Client: How does a helical binder grip a site where leucines and prolines lie among polar side chains and exposed strand backbone? The target is toluene monooxygenase from Pseudonocardiaceae, possibly just one domain.

Target sequence: MTDVTHEPQLVPLNGIFADDYSQLLIPVMSDDTLAVVAEKIAHHSEGKRVRKRDKAKVVYHEGRKVPMHLTVAEAGIGPLDHVRVDYED

Starting binder: NIIDEMKKDLEALQALLQEMKKTAKNDPEYDEQIKNIEIIIKYLEKKVEKAEKKGASEEKKRSLLNVMRKLVRLIKGILFEIKEFIARRKKKQ

Co-folded model of the target and the binder:
């Protein structure tokens, strides 16, 4: 059983959204879901450099699509890992 | 000695942050990135302080140092991109 006293940890990520040309260093929490992470990364450039689309977002880590309901910790995403956020095709 | 290397990297990170603030002072599109980096550096400062005071293992200290060195490289790249973007915009004017 996970220790209930384990507090969420700050996890800095290296993110990029869609075809944006700029990397985003962003603090997220270890208990954020990837759905939340995707929105945090997208917020930087969605509706600005990246045209907003009416599609769900997905996250890639180490070249693999990650289930959006997982937390950062559950997905095994570590400090300064690269994550790519894009619209689902 | 790993603590001393980490403190040198903290100094480098702070210098890079100040250079980024200076470079982008008239470019509010970078304010969020600068804020994010400041938050991350403050978090690392606390991690280094804790590692020094509690006598973290050499393995744990090395792991933290590796993260900090990766961050230095990433921020240098971001700063370069910001400088290039601003230079190109000024030429268009």
């Amino acid at each position: 059983m996970t220790d209930v006293t384990h507090e969420p940890q700050l996890v800095p990520l290296n993110g990029i959204f869609a075809d944006d040309y700029s990397q985003l260093l962003i603090p997220v929490m270890s208990d954020d879901t990837l759905a939340v992470v995707a929105e945090k990364i997208a917020h930087h450039s969605e509706g600005k450099r990246v045209r907003k689309r009416d599609k769900a977002k997905v996250v890639y880590h180490e070249g693999r699509k990650v289930p959006m309901h997982l937390t950062v910790a559950e997905a095994g995403i570590g400090p300064l890992d690269h994550v790519r956020v894009d619209y689902e095709d | 000695n790993i603590i001393d290397e980490m403190k040198k990297d903290l100094e480098a990170l702070q210098a890079l942050l100040q250079e980024m603030k200076k470079t982008a002072k008239n470019d509010p599109e970078y304010d969020e990135q600068i804020k994010n980096i400041e938050i991350i550096i403050k978090y690392l400062e606390k991690k280094v302080e804790k590692a020094e005071k509690k006598g973290a293992s050499e393995e744990k200290k090395r792991s933290l140092l590796n993260v900090m060195r990766k961050l230095v490289r990433l921020i240098k790249g971001i700063l370069f991109e910001i400088k290039e973007f601003i230079a190109r915009r000024k030429k268009k004017q």

Consultant: It has to cover greasy surface without leaving polar groups buried and unpaired. Its second and third helices face the site. Every structure and binding effect here is predicted, not measured. Each candidate carries swaps in the binder and is compared with the parent, the best design so far.

Client: What about Asn36Ile/Lys53Glu? Asn36 hydrogen-bonds to the backbone of target Leu25 and rests against Ile26 and Pro27. Lys53 has no stable contact.

Consultant: The calculation strongly disfavors it, and no reliable bound arrangement emerges. Isoleucine's side chain cannot hydrogen-bond, which may matter here, but the charge reversal could also contribute.

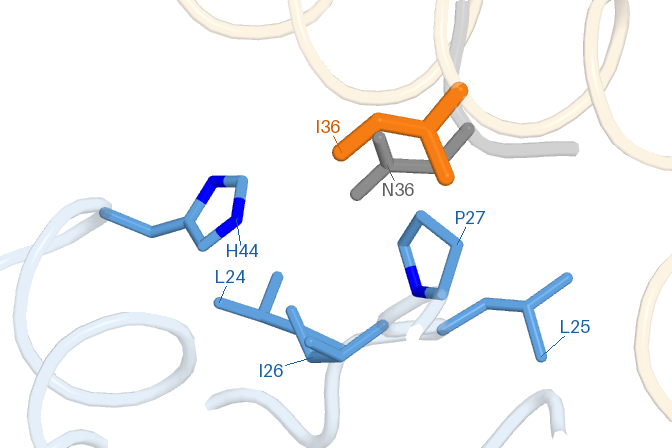
Asn36Ile near target Leu25, Ile26 and Pro27, with the old side chain gray, the new one orange and target residues blue. Here and below, any dashes link polar atoms that lie close in one sampled model; the text counts only contacts that most of the models share.

Client: And Asn36Phe/Ile75Asp/Phe85Leu? Besides changing Asn36, it replaces residues that graze target Leu25 and Tyr21, respectively.

Consultant: The predicted effect is negative. Phe36 lies against target Leu24, Ile26 and Pro27 without the hydrogen bond, Asp75 grazes Leu25, and Leu85 loses touch. Binder Glu29 gains a salt bridge to target Arg49, but that may not offset costs such as placing a charge beside a leucine.

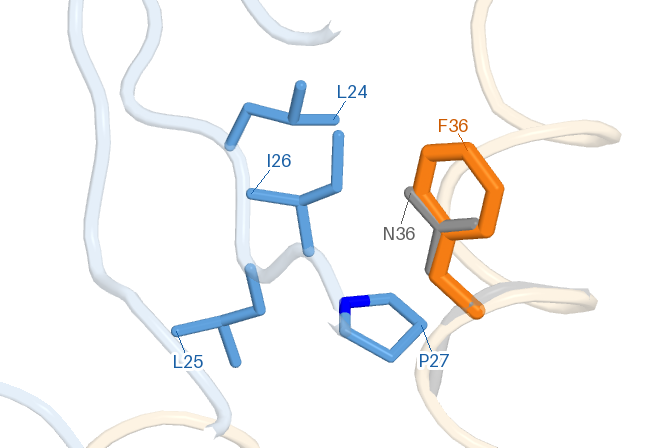
Asn36Phe beside target Leu24, Leu25, Ile26 and Pro27.

Client: What of Asn36Ile/Ile40Val? Asn36 has its backbone bond, and Ile40 sits against target Pro12, Leu25 and Pro27.

Consultant: This pair is strongly disfavored by the calculation. Ile36 touches target Leu25 and Pro27, while Val40 keeps Pro12 and Leu25. The binder shifts, and its Lys70 loses a hydrogen bond to the backbone of target Leu80. Changing both neighbors may unsettle this parent's seating.

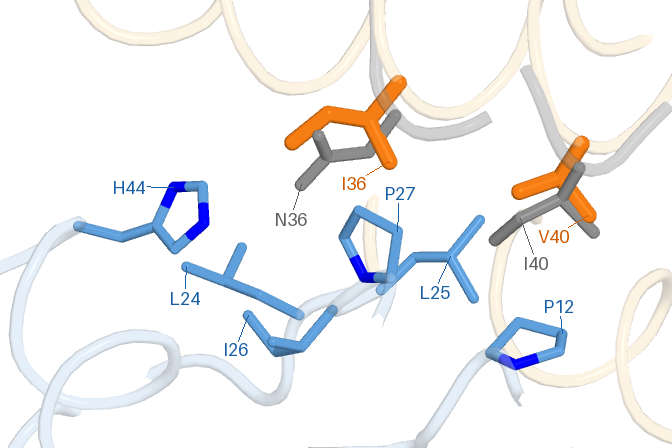
Asn36Ile/Ile40Val near target Pro12, Leu25 and Pro27.

Client: How about Met68Leu/Glu81Gln/Phe85Arg? Only Phe85 reaches the target, brushing Tyr21.

Consultant: The predicted effect is positive, and this becomes the parent. Arg85 both leans on target Tyr21 and hydrogen-bonds to it, while Leu68 and Gln81 make no lasting contact. A long, polar side chain plausibly suits this edge, though the credit belongs to the swaps together.

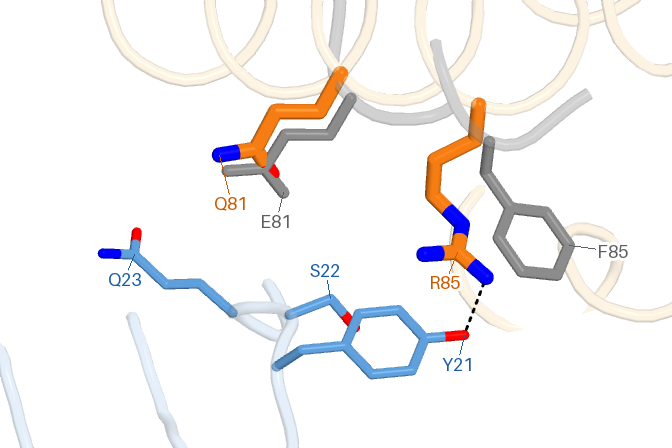
Phe85Arg/Glu81Gln near target Tyr21, Ser22 and Gln23.

Client: And Glu38Asp/Glu45Lys, where neither glutamate has a steady target contact?

Consultant: The predicted effect is neutral, so the parent stays. Neither replacement engages the target, probably explaining why even a charge reversal passes unnoticed.

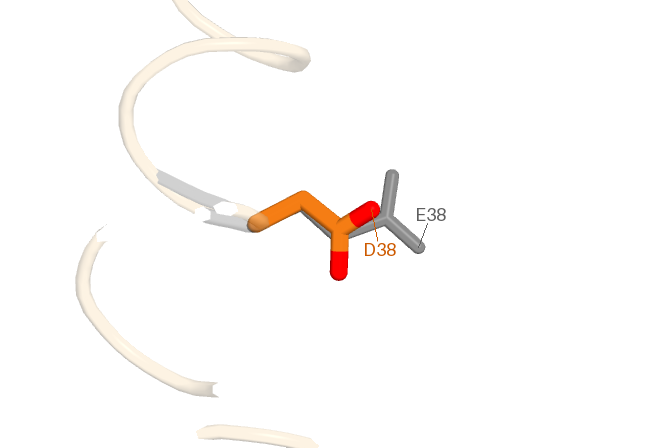
Glu38Asp, with no target residue close enough to draw.

Client: What happens with Glu32Arg/Asn36Asp? In this parent Glu32 hydrogen-bonds to target His44, and Asn36 to the Leu25 backbone.

Consultant: The calculation neither favors nor disfavors it. Arg32 bonds to target His43 and lies against both histidines. Asp36 keeps Pro27 but trades the backbone bond for one to His44. Histidine can donate or accept hydrogen bonds, so the new pairings may simply replace the old.

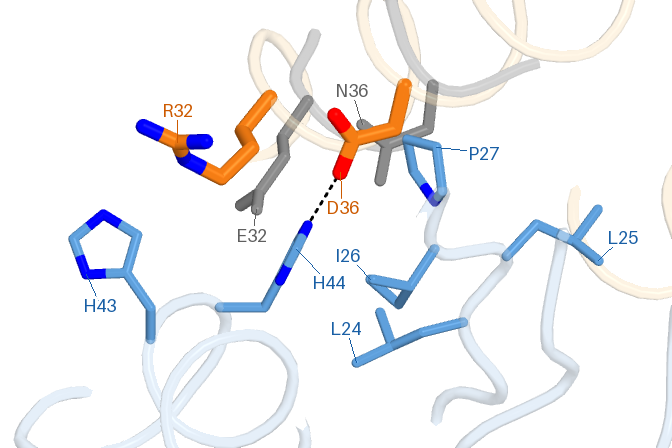
Asn36Asp/Glu32Arg near target Leu25, Pro27, His43 and His44.

Client: Next is Ile40Val/Gly77Val. Ile40 touches target Pro12, Leu25, Ile26 and Pro27, and Gly77 has no regular contact.

Consultant: It is favored by the calculation and becomes the parent. Val40 retains target Pro12 and Leu25, and Val77 reaches Gln23. Binder Leu71 now meets target Leu25, binder Ile78 meets Leu24, and Glu32 moves its bond to His43. Trimming one helix while filling out the other may seat the third helix better, but neither swap is isolated.

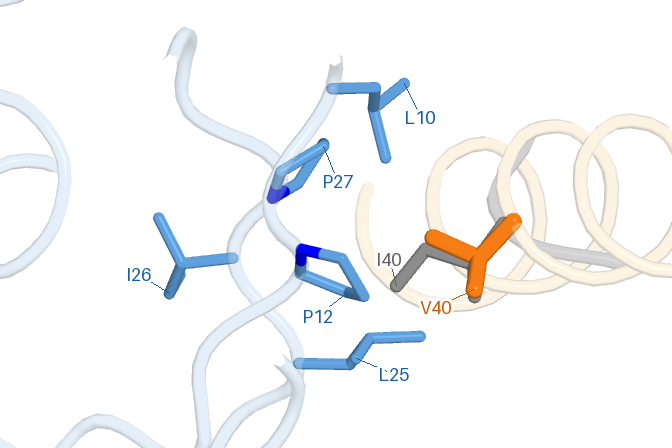
Ile40Val near target Pro12, Leu25, Ile26 and Pro27.

Client: What about Glu32Ser/Gln33Asn/Gln81Glu? Glu32 bonds to target His43. Gln33 touches Leu24 and bonds to the Leu25 backbone, while Gln81 now touches Ser22 and bonds to the Gln23 backbone.

Consultant: Here the predicted effect is negative. Ser32 and Asn33 merely skim target His44, and Glu81 skims Tyr21 through Gln23. Those hydrogen bonds disappear, probably because the shorter side chains fall short and glutamate lacks glutamine's donor group.

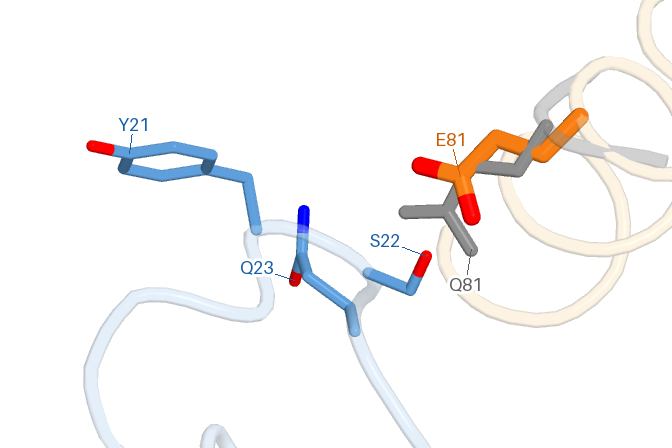
Gln81Glu beside target Tyr21, Ser22 and Gln23.

Client: And Asn1Ser/Val67Ile? Asn1 is off the interface, and Val67 rests on target Pro79.

Consultant: The prediction is essentially unchanged. Ser1 stays uninvolved and Ile67 keeps target Pro79, although binder Leu74 loses Leu80. The extra carbon seems to find nothing more to cover.

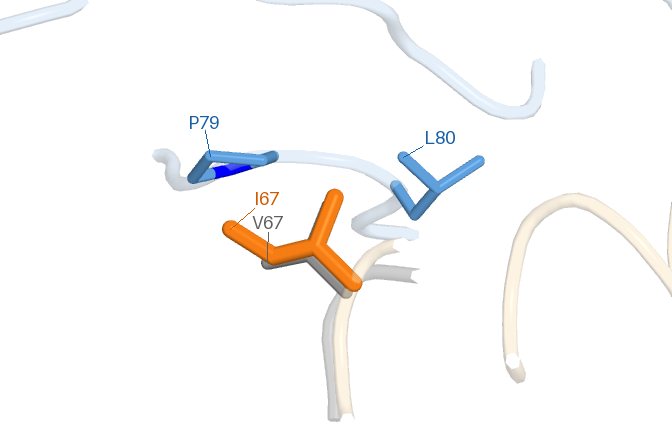
Val67Ile beside target Pro79 and Leu80.

Client: How does Asn36Ile/Tyr43Phe/Leu44Tyr fare? Asn36 bonds to the target's Leu25 backbone and touches Pro27, Tyr43 lies on Leu10, and Leu44 has no stable contact.

Consultant: Its predicted effect is neutral. Ile36 meets target Leu25 and Pro27, Phe43 keeps Leu10, and Tyr44 reaches Pro12. So Asn36's hydrogen bond is dispensable in this setting, despite the earlier losses. The changed parent or the added packing may compensate.

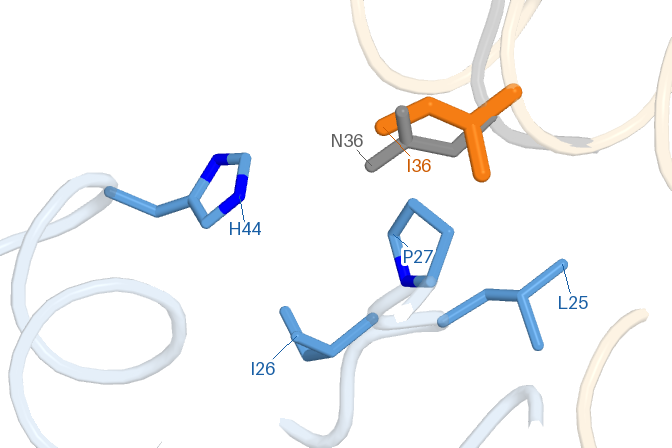
Asn36Ile near target Leu25, Ile26, Pro27 and His44.

Client: What of Glu5Met/Leu44Tyr? Neither original residue holds a target contact.

Consultant: It comes out level with the parent in the calculation. Met5 stays clear, and Tyr44 again touches target Pro12. Rings often pack well against proline, but this contact brings no evident gain.

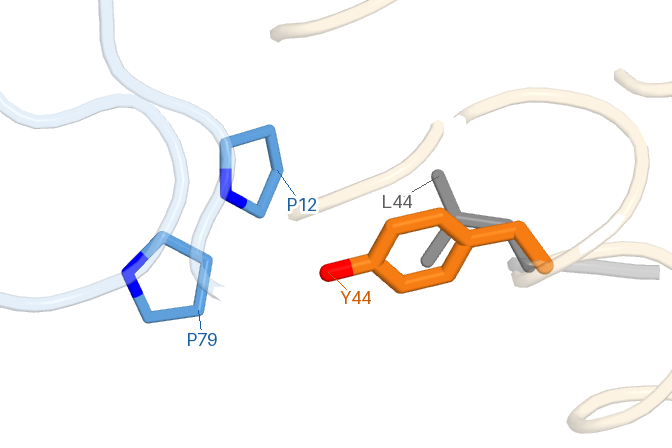
Leu44Tyr near target Pro12 and Pro79.

Client: And Ile39Met/Tyr43Phe? Ile39 grazes target Leu10, while Tyr43 sits against it.

Consultant: Again the predicted effect is neutral. Met39 reaches target Pro27 and Phe43 preserves the Leu10 contact, suggesting that the ring serves this parent without its hydroxyl.

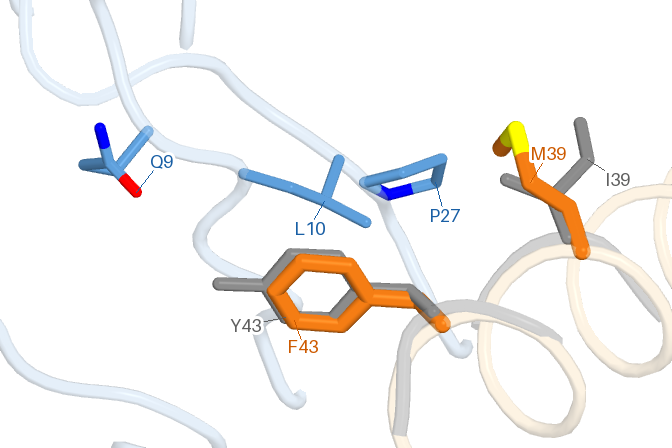
Tyr43Phe/Ile39Met near target Gln9, Leu10 and Pro27.

Client: What about Gln33Leu/Val40Ile/Tyr43Gln? Gln33 bonds to the target's Leu25 backbone, Val40 covers Pro12 and Leu25, and Tyr43 covers Leu10.

Consultant: The predicted effect is strongly negative, with no trustworthy placement of the binder. Leucine cannot supply Gln33's bond, and glutamine offers target Leu10 no ring. Those seem likelier causes than Ile40, which earlier parents accommodate.

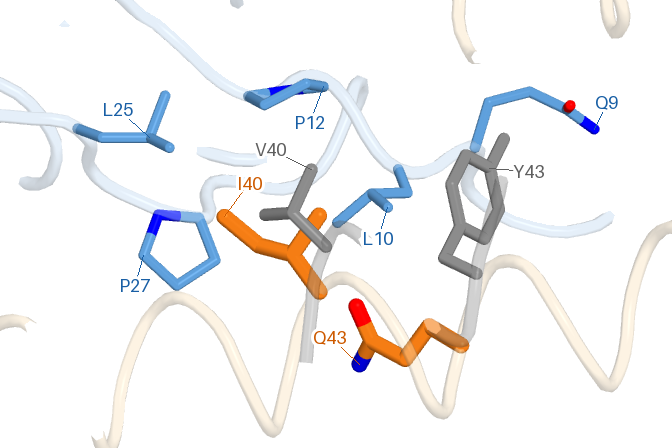
Val40Ile/Tyr43Gln near target Leu10, Pro12, Leu25 and Pro27.

Client: Then Tyr43Leu/Lys70Tyr/Gln81Ser? Tyr43 touches target Leu10, Lys70 lies along Leu80, and Gln81 bonds to the Gln23 backbone.

Consultant: The calculation strongly disfavors this set and yields no dependable complex to inspect. Losing the ring at 43, adding bulk at 70 or shortening the donor at 81 could each be responsible.

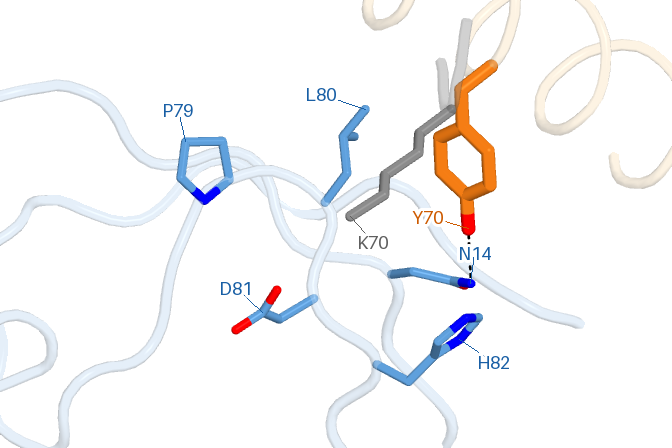
Lys70Tyr near target Asn14, Pro79 and Leu80.

Client: How about Leu74Asn/Ile78Ala/Arg85Met? Leu74 nestles among target Asn14, Gln23, Leu25 and Leu80, and Ile78 touches Leu24. Arg85 now bonds to Ser22, near the like charge of Arg49.

Consultant: It is heavily disfavored by the calculation. Asn74 only brushes target Asn14 and Leu80, while Ala78 and Met85 lose contact. The binder shifts and Gln33's backbone bond goes. Stripping nonpolar surface from the third helix probably outweighs any relief of charge repulsion.

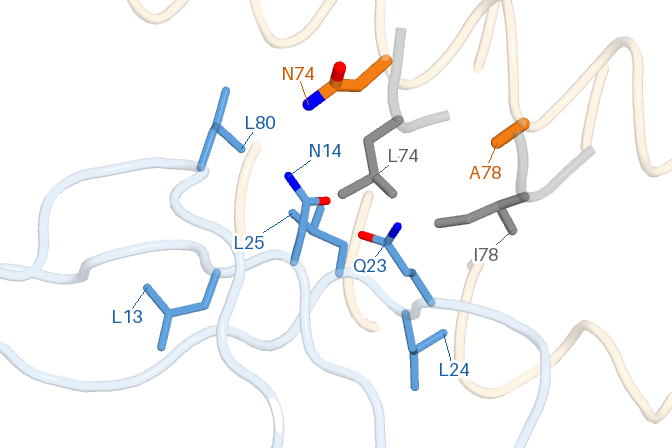
Leu74Asn/Ile78Ala near target Asn14, Leu24, Leu25 and Leu80.

Client: And Leu71Gln/Leu74Val/Ile78Phe? Both leucines touch target Leu25 and Leu80, with Leu74 also reaching Asn14 and Gln23. Ile78 meets Leu24.

Consultant: A large negative effect is predicted. Gln71 and Val74 keep only target Leu80, while Phe78 spreads across Gln23, Leu24 and Leu25. The binder moves, loosening contacts at both ends of the third helix. The added ring apparently cannot replace the leucines' fit and may itself displace the helix.

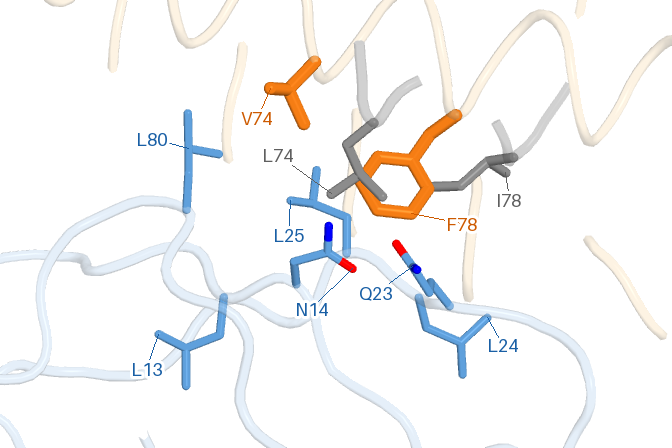
Leu74Val/Ile78Phe near target Gln23, Leu24, Leu25 and Leu80.

Client: What about Asn36Ile/Leu44Tyr, keeping Tyr43? Asn36 bonds to the target's Leu25 backbone, and Leu44 has no steady partner.

Consultant: The calculation shows no real preference. Ile36 again meets target Leu25 and Pro27, and Tyr44 meets Pro12. The version with Phe43 is also neutral, so the hydroxyl at binder position 43 appears to matter little here.

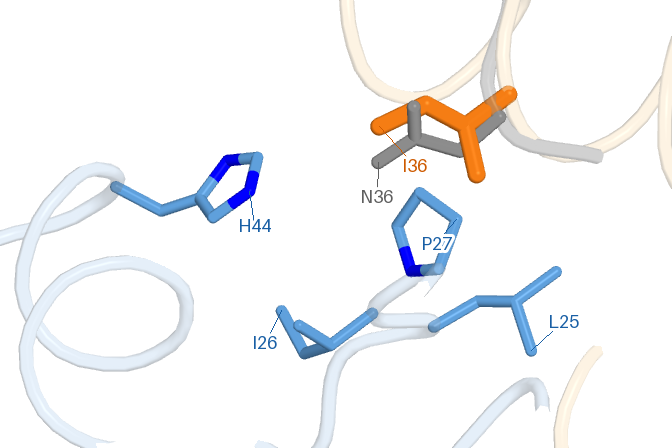
Asn36Ile beside target Leu25, Ile26, Pro27 and His44.

Client: And Gln33Ile/Lys70Val/Arg85Glu? Gln33 bonds to the target's Leu25 backbone, Lys70 touches Leu80, and Arg85 bonds to Ser22 near Arg49.

Consultant: The predicted effect is sharply negative. Ile33 just grazes target His44, Val70 keeps Leu80, and Glu85 hardly reaches Arg49 despite their opposite charges. Binder Asn36 loses its backbone bond too. Losing the polar anchors together is a plausible cause.

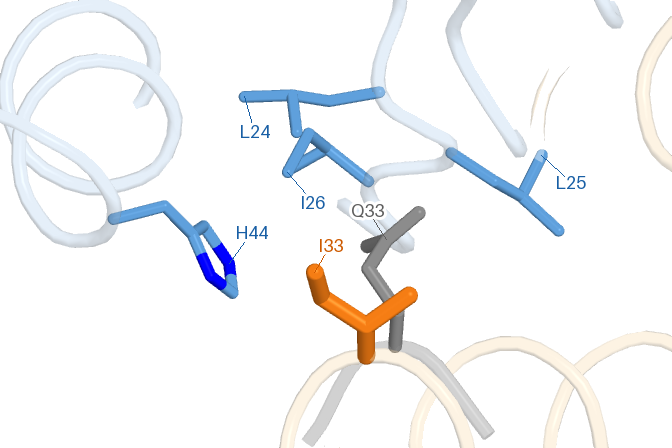
Gln33Ile near target Leu24, Leu25, Ile26 and His44.

Client: What of Asn36Gln/Leu71Met/Leu74Asp? Asn36 bonds to the target's Leu25 backbone, and both leucines cover Leu25 and Leu80.

Consultant: This candidate is strongly disfavored by the calculation, and its binding position is uncertain. Burying aspartate's charge among the target's leucines is the leading suspect, though the other swaps may contribute.

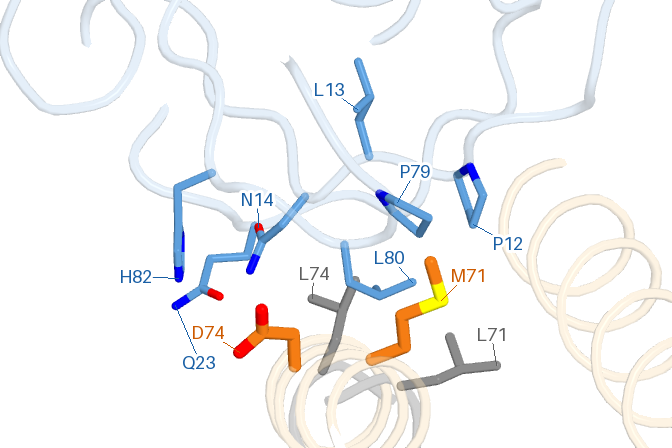
Leu74Asp/Leu71Met laid onto the parent's pose, near target Asn14, Gln23 and Leu80.

Client: Which design comes out best overall?

Consultant: The one carrying Ile40Val/Met68Leu/Gly77Val/Glu81Gln/Phe85Arg. The calculation favors it over the start and models its interface with confidence.

Final binder: NIIDEMKKDLEALQALLQEMKKTAKNDPEYDEQIKNIEIVIKYLEKKVEKAEKKGASEEKKRSLLNVLRKLVRLIKVILFQIKERIARRKKKQ

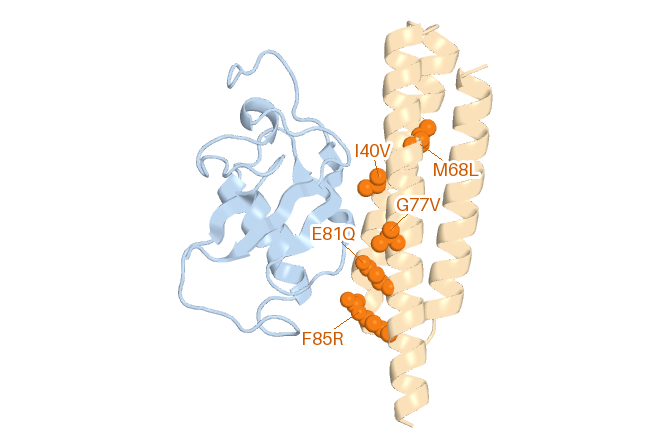
The final complex, with the target pale blue, the binder pale orange and side chains that differ from the start as orange spheres.

Client: So what does this target want from a binder?

Consultant: The predictions favor a fitted nonpolar center with hydrogen bonds around it. Binder Ile37, Val40, Leu71 and Leu74 cover target Leu25, with the two leucines and Lys70 also meeting Leu80. Val77 and Ile78 extend the packing to target Gln23 and Leu24, and tyrosine or phenylalanine at 43 suits target Leu10.

On the polar side, they favor glutamines at binder positions 33 and 81, long enough to reach the target's backbone at Leu25 and Gln23, and arginine at 85 near target Tyr21 and Ser22. Long polar side chains at 32 pair with the target's histidines. Position 36 tolerates alternatives to asparagine in some settings only, and added bulk at 44 or 67 brings no predicted gain.

Avoid smaller or polar replacements for Leu74, losing the ring at 43, and side chains at 33 or 81 that cannot make the backbone bonds. Each warning rests on combined swaps, so the share of any single position remains an inference.